Designing a minibinder against a transcriptional regulator

Target, a transcriptional regulator: MAQTKPLTKAEEEIMQALWQQGKAFIKDIVDTMPEPKPHYNTVSTIIKILCDKGFVGFETFGKANRYYPLVEKEAYTKKTMNQFVKKYFGGSFANMLSFFAQEKDISIQELENVLKEMRSANDKKAKK

Starting binder: DNEEVVQYFEFVSDFLREKGGDSPTSRRLFRKFEKALKRFRKTRDPEIAERVIFLAYVLIQLMS

All structures and changes in binding described here are computational predictions, not measurements.

1. F9Y+F11E scores far below the starting binder, which remains the parent sequence. In the parent, binder Phe11 lies against target Glu12, Gln16, Trp19, Lys73, Tyr76 and Thr77, while binder Phe9 has no stable partner. The mutant cannot be placed reliably on the target. Replacing a well-packed ring with a carboxylate beside target Glu12 is a plausible cause, although the two edits are not separated.

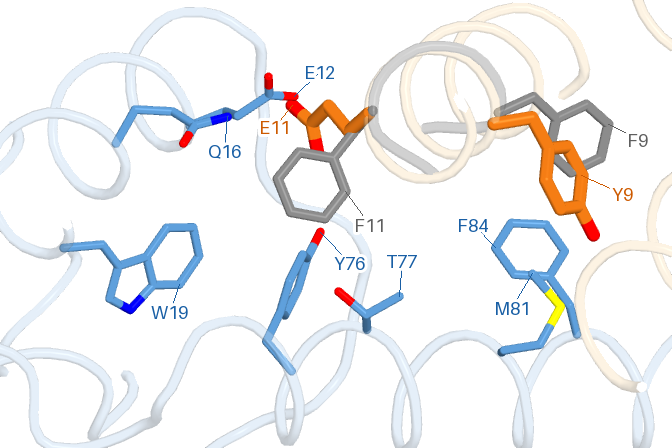
F9Y+F11E overlaid on the parent pose near target Glu12, Trp19, Tyr76 and Phe84, with old side chains gray, new ones orange and target residues blue. Dashes in these pictures mark polar contacts in a single prediction; the text follows the consensus of the predictions, so the two can differ.

2. F15M+I53W is predicted to bind much more weakly than the parent sequence, and its binding mode is uncertain. Before the edits, Phe15 in binder helix 1 rests on target Lys73, Glu74 and Thr77, and Ile53 in binder helix 3 fits against target Phe84, Val85 and Tyr88. Tryptophan may be too bulky for that hydrophobic patch.

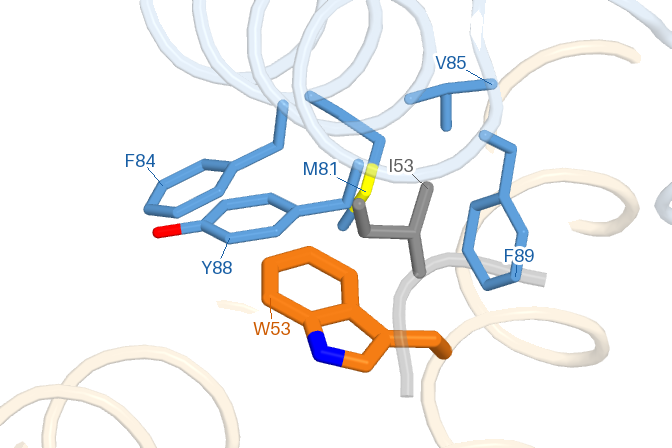
I53W with target Met81, Phe84, Val85, Tyr88 and Phe89.

3. Q7R+E47R is predicted to bind more tightly and becomes the parent sequence. Binder Gln7 hydrogen-bonds to the backbone of target Leu7, Thr8 and Lys9. Arginine keeps the Leu7 bond, lies along Thr8 and Lys9, and adds a salt bridge to target Glu12. That charge pairing may explain the gain. Binder position 47 makes no lasting contact with either side chain, but an indirect contribution remains possible.

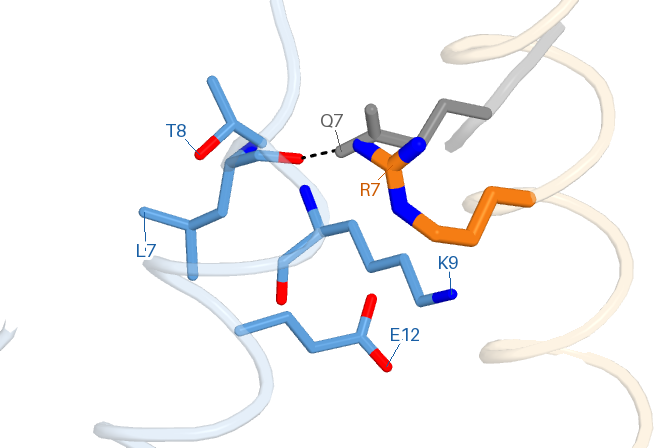
Q7R with target Leu7, Thr8, Lys9 and Glu12.

4. I53F+V58L scores far below the new parent sequence. At binder position 53, phenylalanine keeps target Phe84 and Tyr88 and reaches Met81, but loses Val85 and Phe89, both of which isoleucine touches in this parent. Binder position 58 switches from target Val114 to Phe93. Both edits preserve hydrophobicity while adding volume, which suggests a problem of shape.

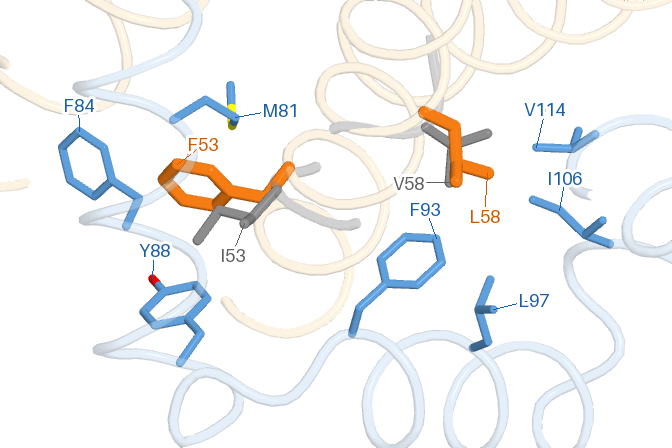
I53F+V58L among target Met81, Phe84, Tyr88, Phe93 and Val114.

5. F11R+S23V is predicted to bind more weakly than the parent sequence. Binder Arg11 forms a salt bridge with target Glu12 but gives up the ring's packing against target Trp19, Lys73 and Tyr76. In a binder loop, Val23 loses the serine's marginal contact with target Glu117. The new charge pair apparently does not make up for the lost aromatic surface.

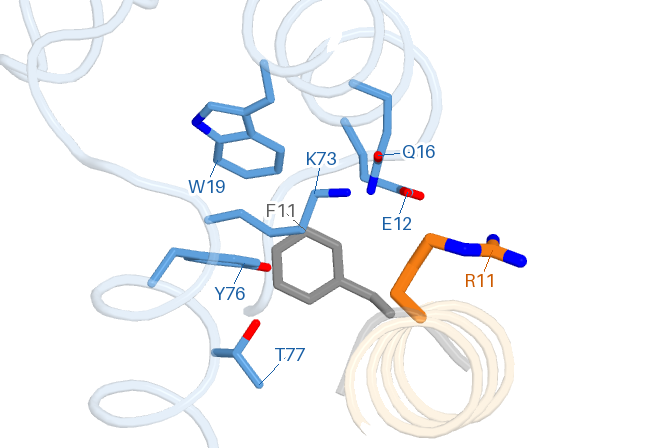
F11R near target Glu12, Trp19, Lys73 and Tyr76.

6. R7S+I60Y scores below the parent sequence. Binder Ser7 still touches target Lys9, but a hydrogen bond replaces the salt bridge to target Glu12, and the bond to the target Leu7 backbone disappears. Binder Tyr60 meets target Lys78 and Met81 just as isoleucine does. The contacts point toward the short, uncharged serine, without excluding a cost from the larger tyrosine.

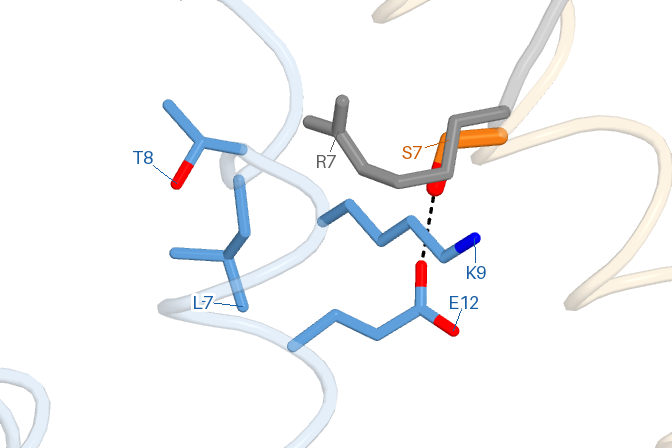
R7S beside target Leu7, Thr8, Lys9 and Glu12.

7. Y8R+R51H scores about level with the parent sequence and is not carried forward. Binder Tyr8 packs against target Pro6, Tyr76, Thr80, Met81 and Phe84 and hydrogen-bonds to the backbone of Thr77 and Met81. Arginine retains only Phe84 and adds a hydrogen bond to target Gln83. Binder His51 exchanges salt bridges with target Glu103 and Asp105 for contact with Phe99. The contacts do not explain why these losses cost so little.

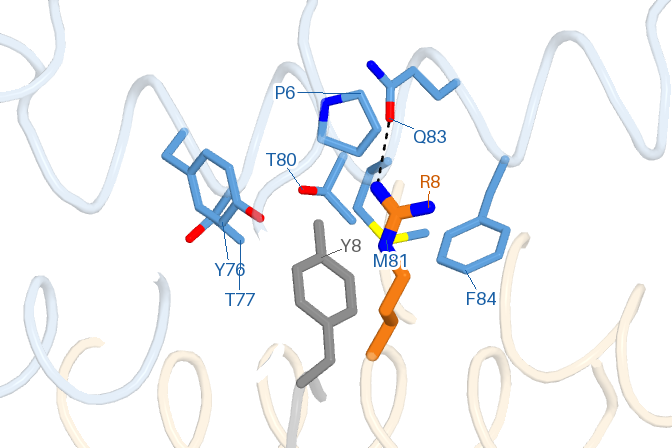
Y8R with target Pro6, Tyr76, Met81, Gln83 and Phe84.

8. Y8L+I53E is predicted to bind far more weakly, and no dependable arrangement of the complex emerges. Leucine lacks the hydroxyl and broad ring of binder Tyr8. Binder Glu53 would put a charge among target Phe84, Val85, Tyr88 and Phe89, where shedding its water is costly. Since position 8 tolerates a drastic edit in mutant 7, the glutamate is the likelier cause.

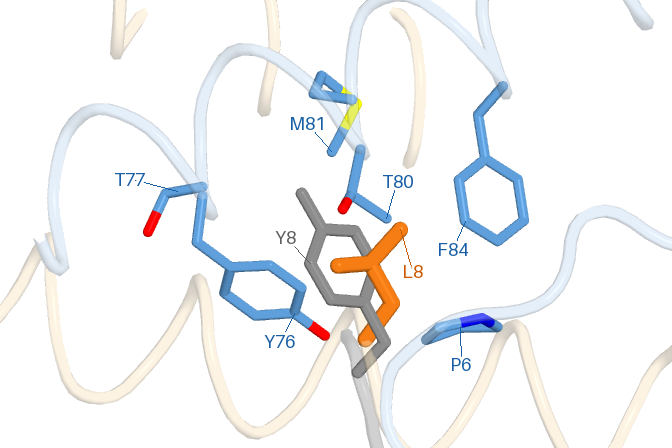
Y8L overlaid on the parent pose near target Pro6, Tyr76, Thr80, Met81 and Phe84.

9. D1M+I53R scores far below the parent sequence and has no reliable placement on the target. Asp1, at the binder's N-terminus, only grazes target Gln3, whereas binder Ile53 occupies the hydrophobic center of the interface. A positive charge there seems as unwelcome as a negative one.

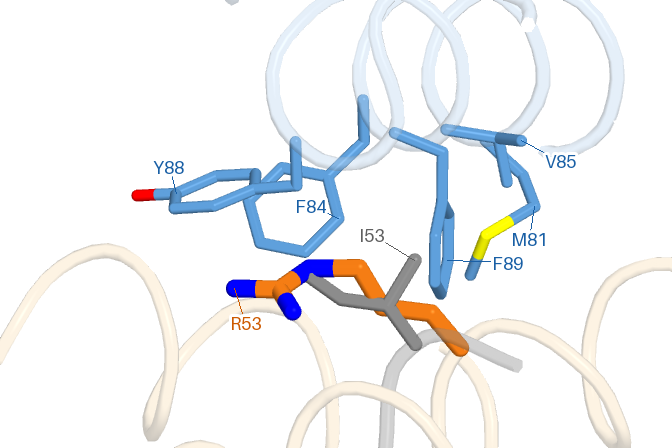
I53R near target Met81, Phe84, Val85, Tyr88 and Phe89.

10. T25N+F54M leaves predicted binding essentially unchanged, so the parent sequence stays. Phe54 in binder helix 3 contacts target Met96, Phe100 and Ile106, and methionine keeps Met96 and Phe100. Asn25 in binder helix 2 loses only glancing contacts with target Asn113, Val114 and Glu117. Flexible, nonpolar methionine may stand in for the ring, and new salt bridges, such as binder Lys32 with target Glu110, may offset any loss.

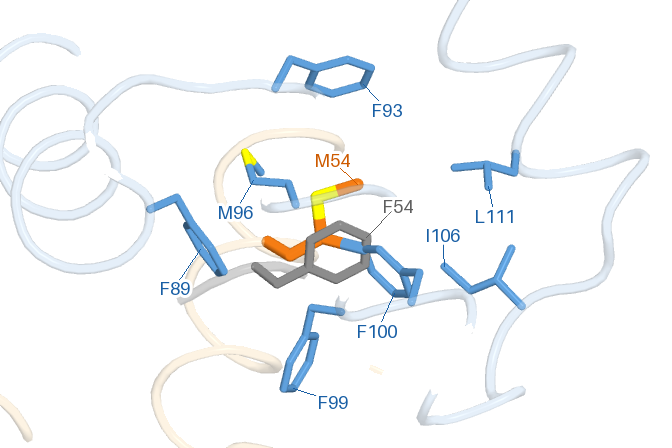
F54M among target Phe89, Met96, Phe99, Phe100 and Ile106.

11. F15I+F54I is predicted to bind much more weakly than the parent sequence. Binder Ile15 keeps target Lys73 and Thr77 but loses Glu74. Binder Ile54 keeps target Met96 and Phe100, drops Ile106, and picks up Phe89 and Phe99. Touching more residues need not mean fitting better, and a short, β-branched side chain may fill either site less well than a ring.

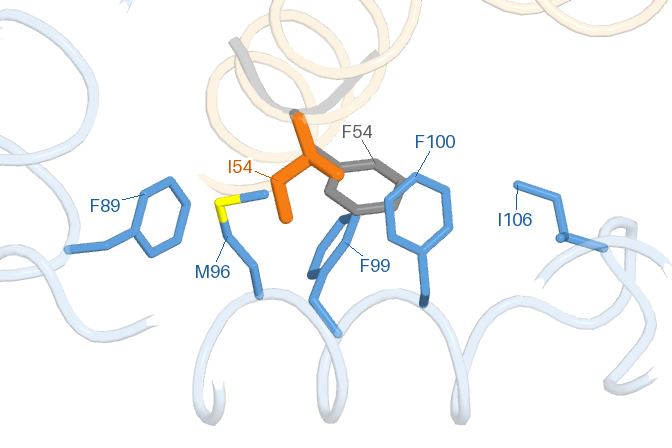
F54I with target Phe89, Met96, Phe99, Phe100 and Ile106.

12. F9W+E50V scores far below the parent sequence. Binder Phe9 rests on target Phe84 in this parent, and tryptophan extends to target Met81 as well. Binder Val50 retains target Phe89 and Phe99 but loses Tyr88. Nearby, binder Tyr8 no longer packs against target Met81, and binder Ile53 parts from target Val85. The tryptophan may crowd its neighbors, the valine may be too short, or both.

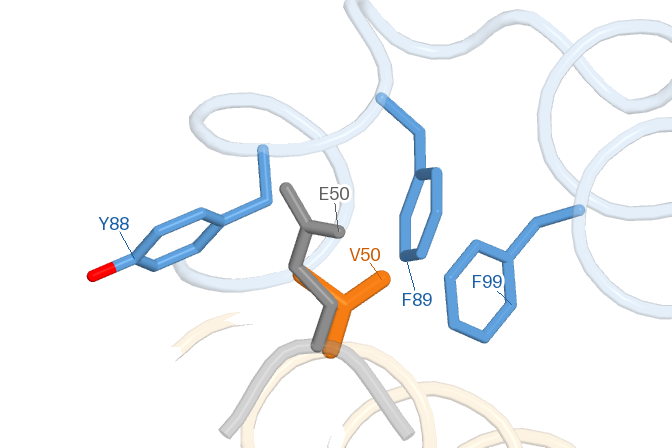
E50V beside target Tyr88, Phe89 and Phe99.

13. V12A+F54L is predicted to bind far more weakly than the parent sequence. Shortening binder Val12 to alanine removes its contact with target Met81. Binder Leu54 behaves like the isoleucine in mutant 11, leaving target Ile106 and gaining Phe89 and Phe99. Both edits remove nonpolar volume, so looser packing is a reasonable explanation.

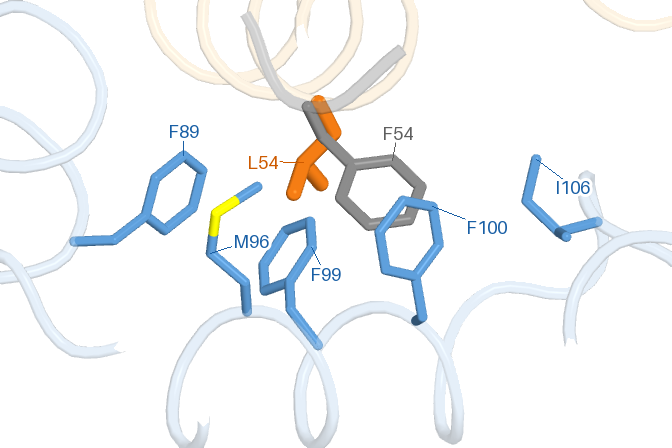
F54L near target Phe89, Met96, Phe99, Phe100 and Ile106.

14. V12I+F54Y scores far below the parent sequence. Binder Ile12 maintains contact with target Met81. Binder Tyr54 hydrogen-bonds to target Glu103 and lies against Phe89, Phe99 and Phe100, but leaves Met96 and Ile106. Satisfying the hydroxyl may draw the ring out of its hydrophobic seat. Binder Val5 and Tyr8 also lose contacts, so the larger residue at position 12 may be disturbing helix 1.

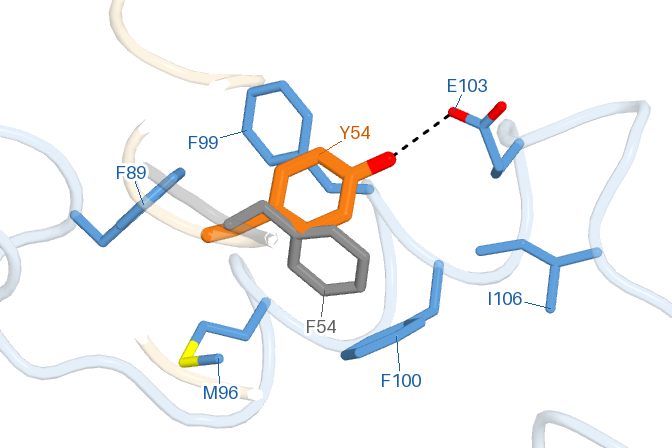
F54Y with target Met96, Phe99, Phe100, Glu103 and Ile106.

15. V5I+L55Y is predicted to bind about as tightly as the parent sequence and is not kept. Binder Ile5 touches target Phe84 as valine does, and binder Tyr55 turns the leucine's faint contact with target Ile106 into fuller packing. Target Glu110 changes its salt-bridge partner from binder Arg28 to Lys32. Both edited positions appear to have room for larger side chains, with no net benefit.

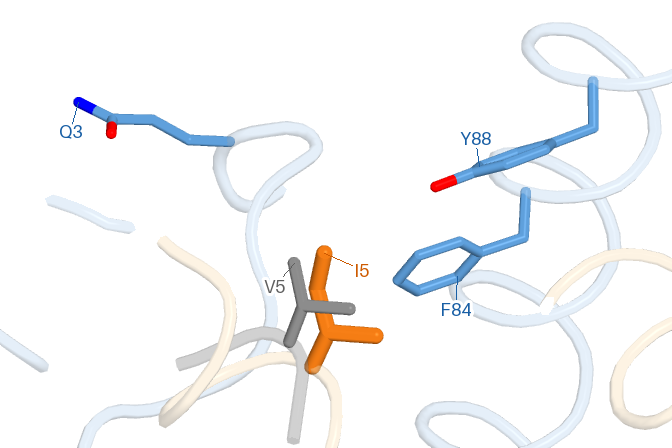
V5I near target Gln3, Phe84 and Tyr88.

16. I53K+L55I scores far below the parent sequence, and its position on the target is unresolved. Binder Leu55 only brushes target Ile106 and accepts tyrosine in mutant 15. Suspicion therefore falls mainly on binder Lys53, which would bring a charge into the nonpolar patch around target Val85 and Phe89.

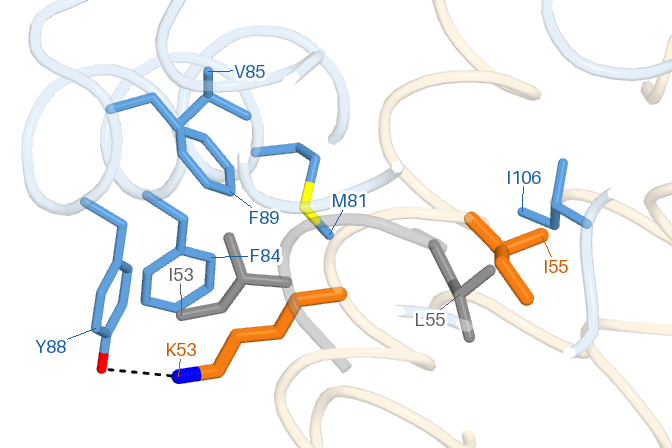
I53K+L55I with target Phe84, Val85, Tyr88, Phe89 and Ile106.

17. L29E+I53Y is predicted to bind much more weakly than the parent sequence and yields no trustworthy complex. Leu29 in binder helix 2 lightly touches target Ile106 and Val114, nonpolar neighbors that offer little to a glutamate. Binder Tyr53 probably fits the isoleucine's site poorly, in line with the rings in mutants 2 and 4.

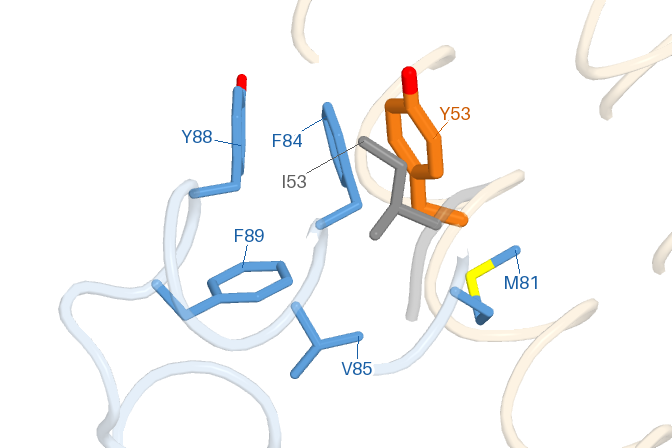
I53Y among target Met81, Phe84, Val85, Tyr88 and Phe89.

18. Y8H+I53M scores far below the parent sequence. Binder His8 keeps only target Thr80 and Phe84 and loses the tyrosine's backbone hydrogen bonds. Binder Met53 gains target Met81 at the expense of Val85 and Phe89, the same shift seen with phenylalanine. Even a flexible hydrophobic side chain seems unable to reproduce the isoleucine's fit, though the histidine may share the cost.

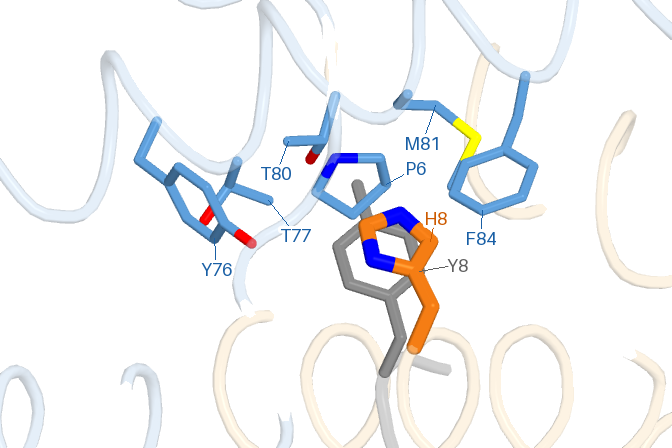
Y8H beside target Pro6, Tyr76, Thr80, Met81 and Phe84.

19. F15Y+E50M is predicted to bind more tightly than the parent sequence, and both edits are kept. Binder Tyr15 still lies on target Lys73, Glu74 and Thr77, and binder Met50 on target Tyr88, Phe89 and Phe99. With partners unchanged, the gain may come from better-matched chemistry: methionine removes a charge from an aromatic cluster while preserving reach, and tyrosine adds a hydroxyl in polar surroundings. Neither edit is tested alone. Elsewhere, binder Glu18 gains a salt bridge to target Lys73, while binder Arg7 loses its bridge to target Glu12.

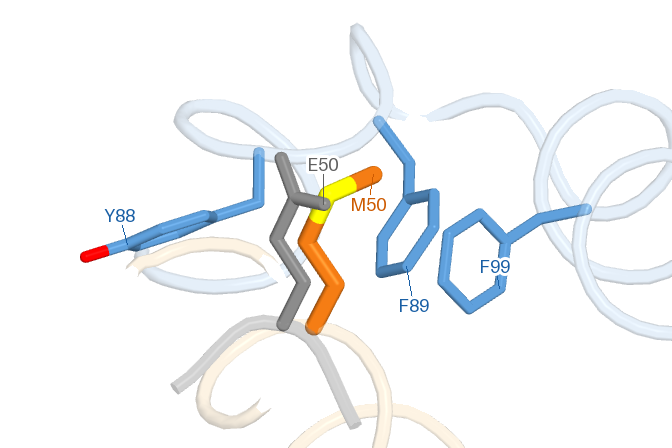
E50M beside target Tyr88, Phe89 and Phe99.

The best design is mutant 19, which carries Q7R+F15Y+E47R+E50M. It is predicted to bind much more tightly than the starting binder, and its interface is modelled with confidence.

Final binder: DNEEVVRYFEFVSDYLREKGGDSPTSRRLFRKFEKALKRFRKTRDPRIAMRVIFLAYVLIQLMS

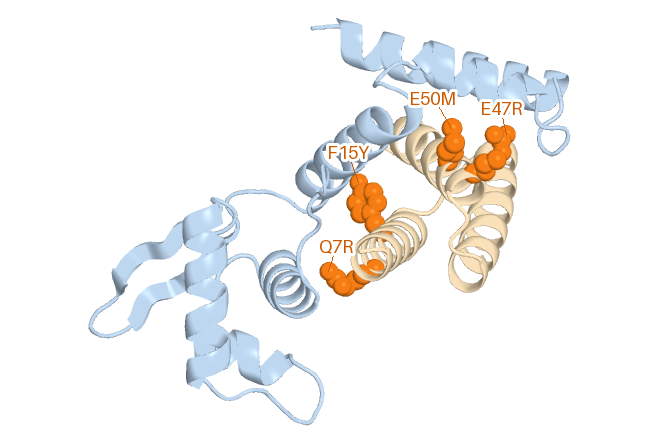
The final complex, with the target pale blue, the binder pale orange and the side chains of Q7R+F15Y+E47R+E50M as orange spheres.

The predictions favor a binder whose helix 3 closely matches the target's hydrophobic surface. Binder position 53 prefers isoleucine against target Phe84, Val85, Tyr88 and Phe89. Every mutant with a charged residue, an aromatic ring or methionine there scores far lower, although each carries a second edit. Binder position 54 favors phenylalanine against target Met96 and Phe100, with methionine tolerated, while isoleucine, leucine and tyrosine appear only in low-scoring pairs. At binder position 50, a long nonpolar side chain seems to suit target Tyr88, Phe89 and Phe99 better than glutamate or the short valine.

Along binder helix 1, the predictions favor phenylalanine at position 11 against target Trp19 and Tyr76, an aromatic ring at position 15 over target Lys73, Glu74 and Thr77, and arginine at position 7 beside target Leu7 to Lys9, even though its salt bridge does not persist. Binder Tyr8 makes extensive contacts but appears replaceable in at least one pairing, and binder positions 5, 25, 51 and 55 also show some latitude. The edits to avoid are charges at binder positions 11 and 53, extra bulk at 53, and swaps in the central patch that preserve hydrophobicity but lose the fit.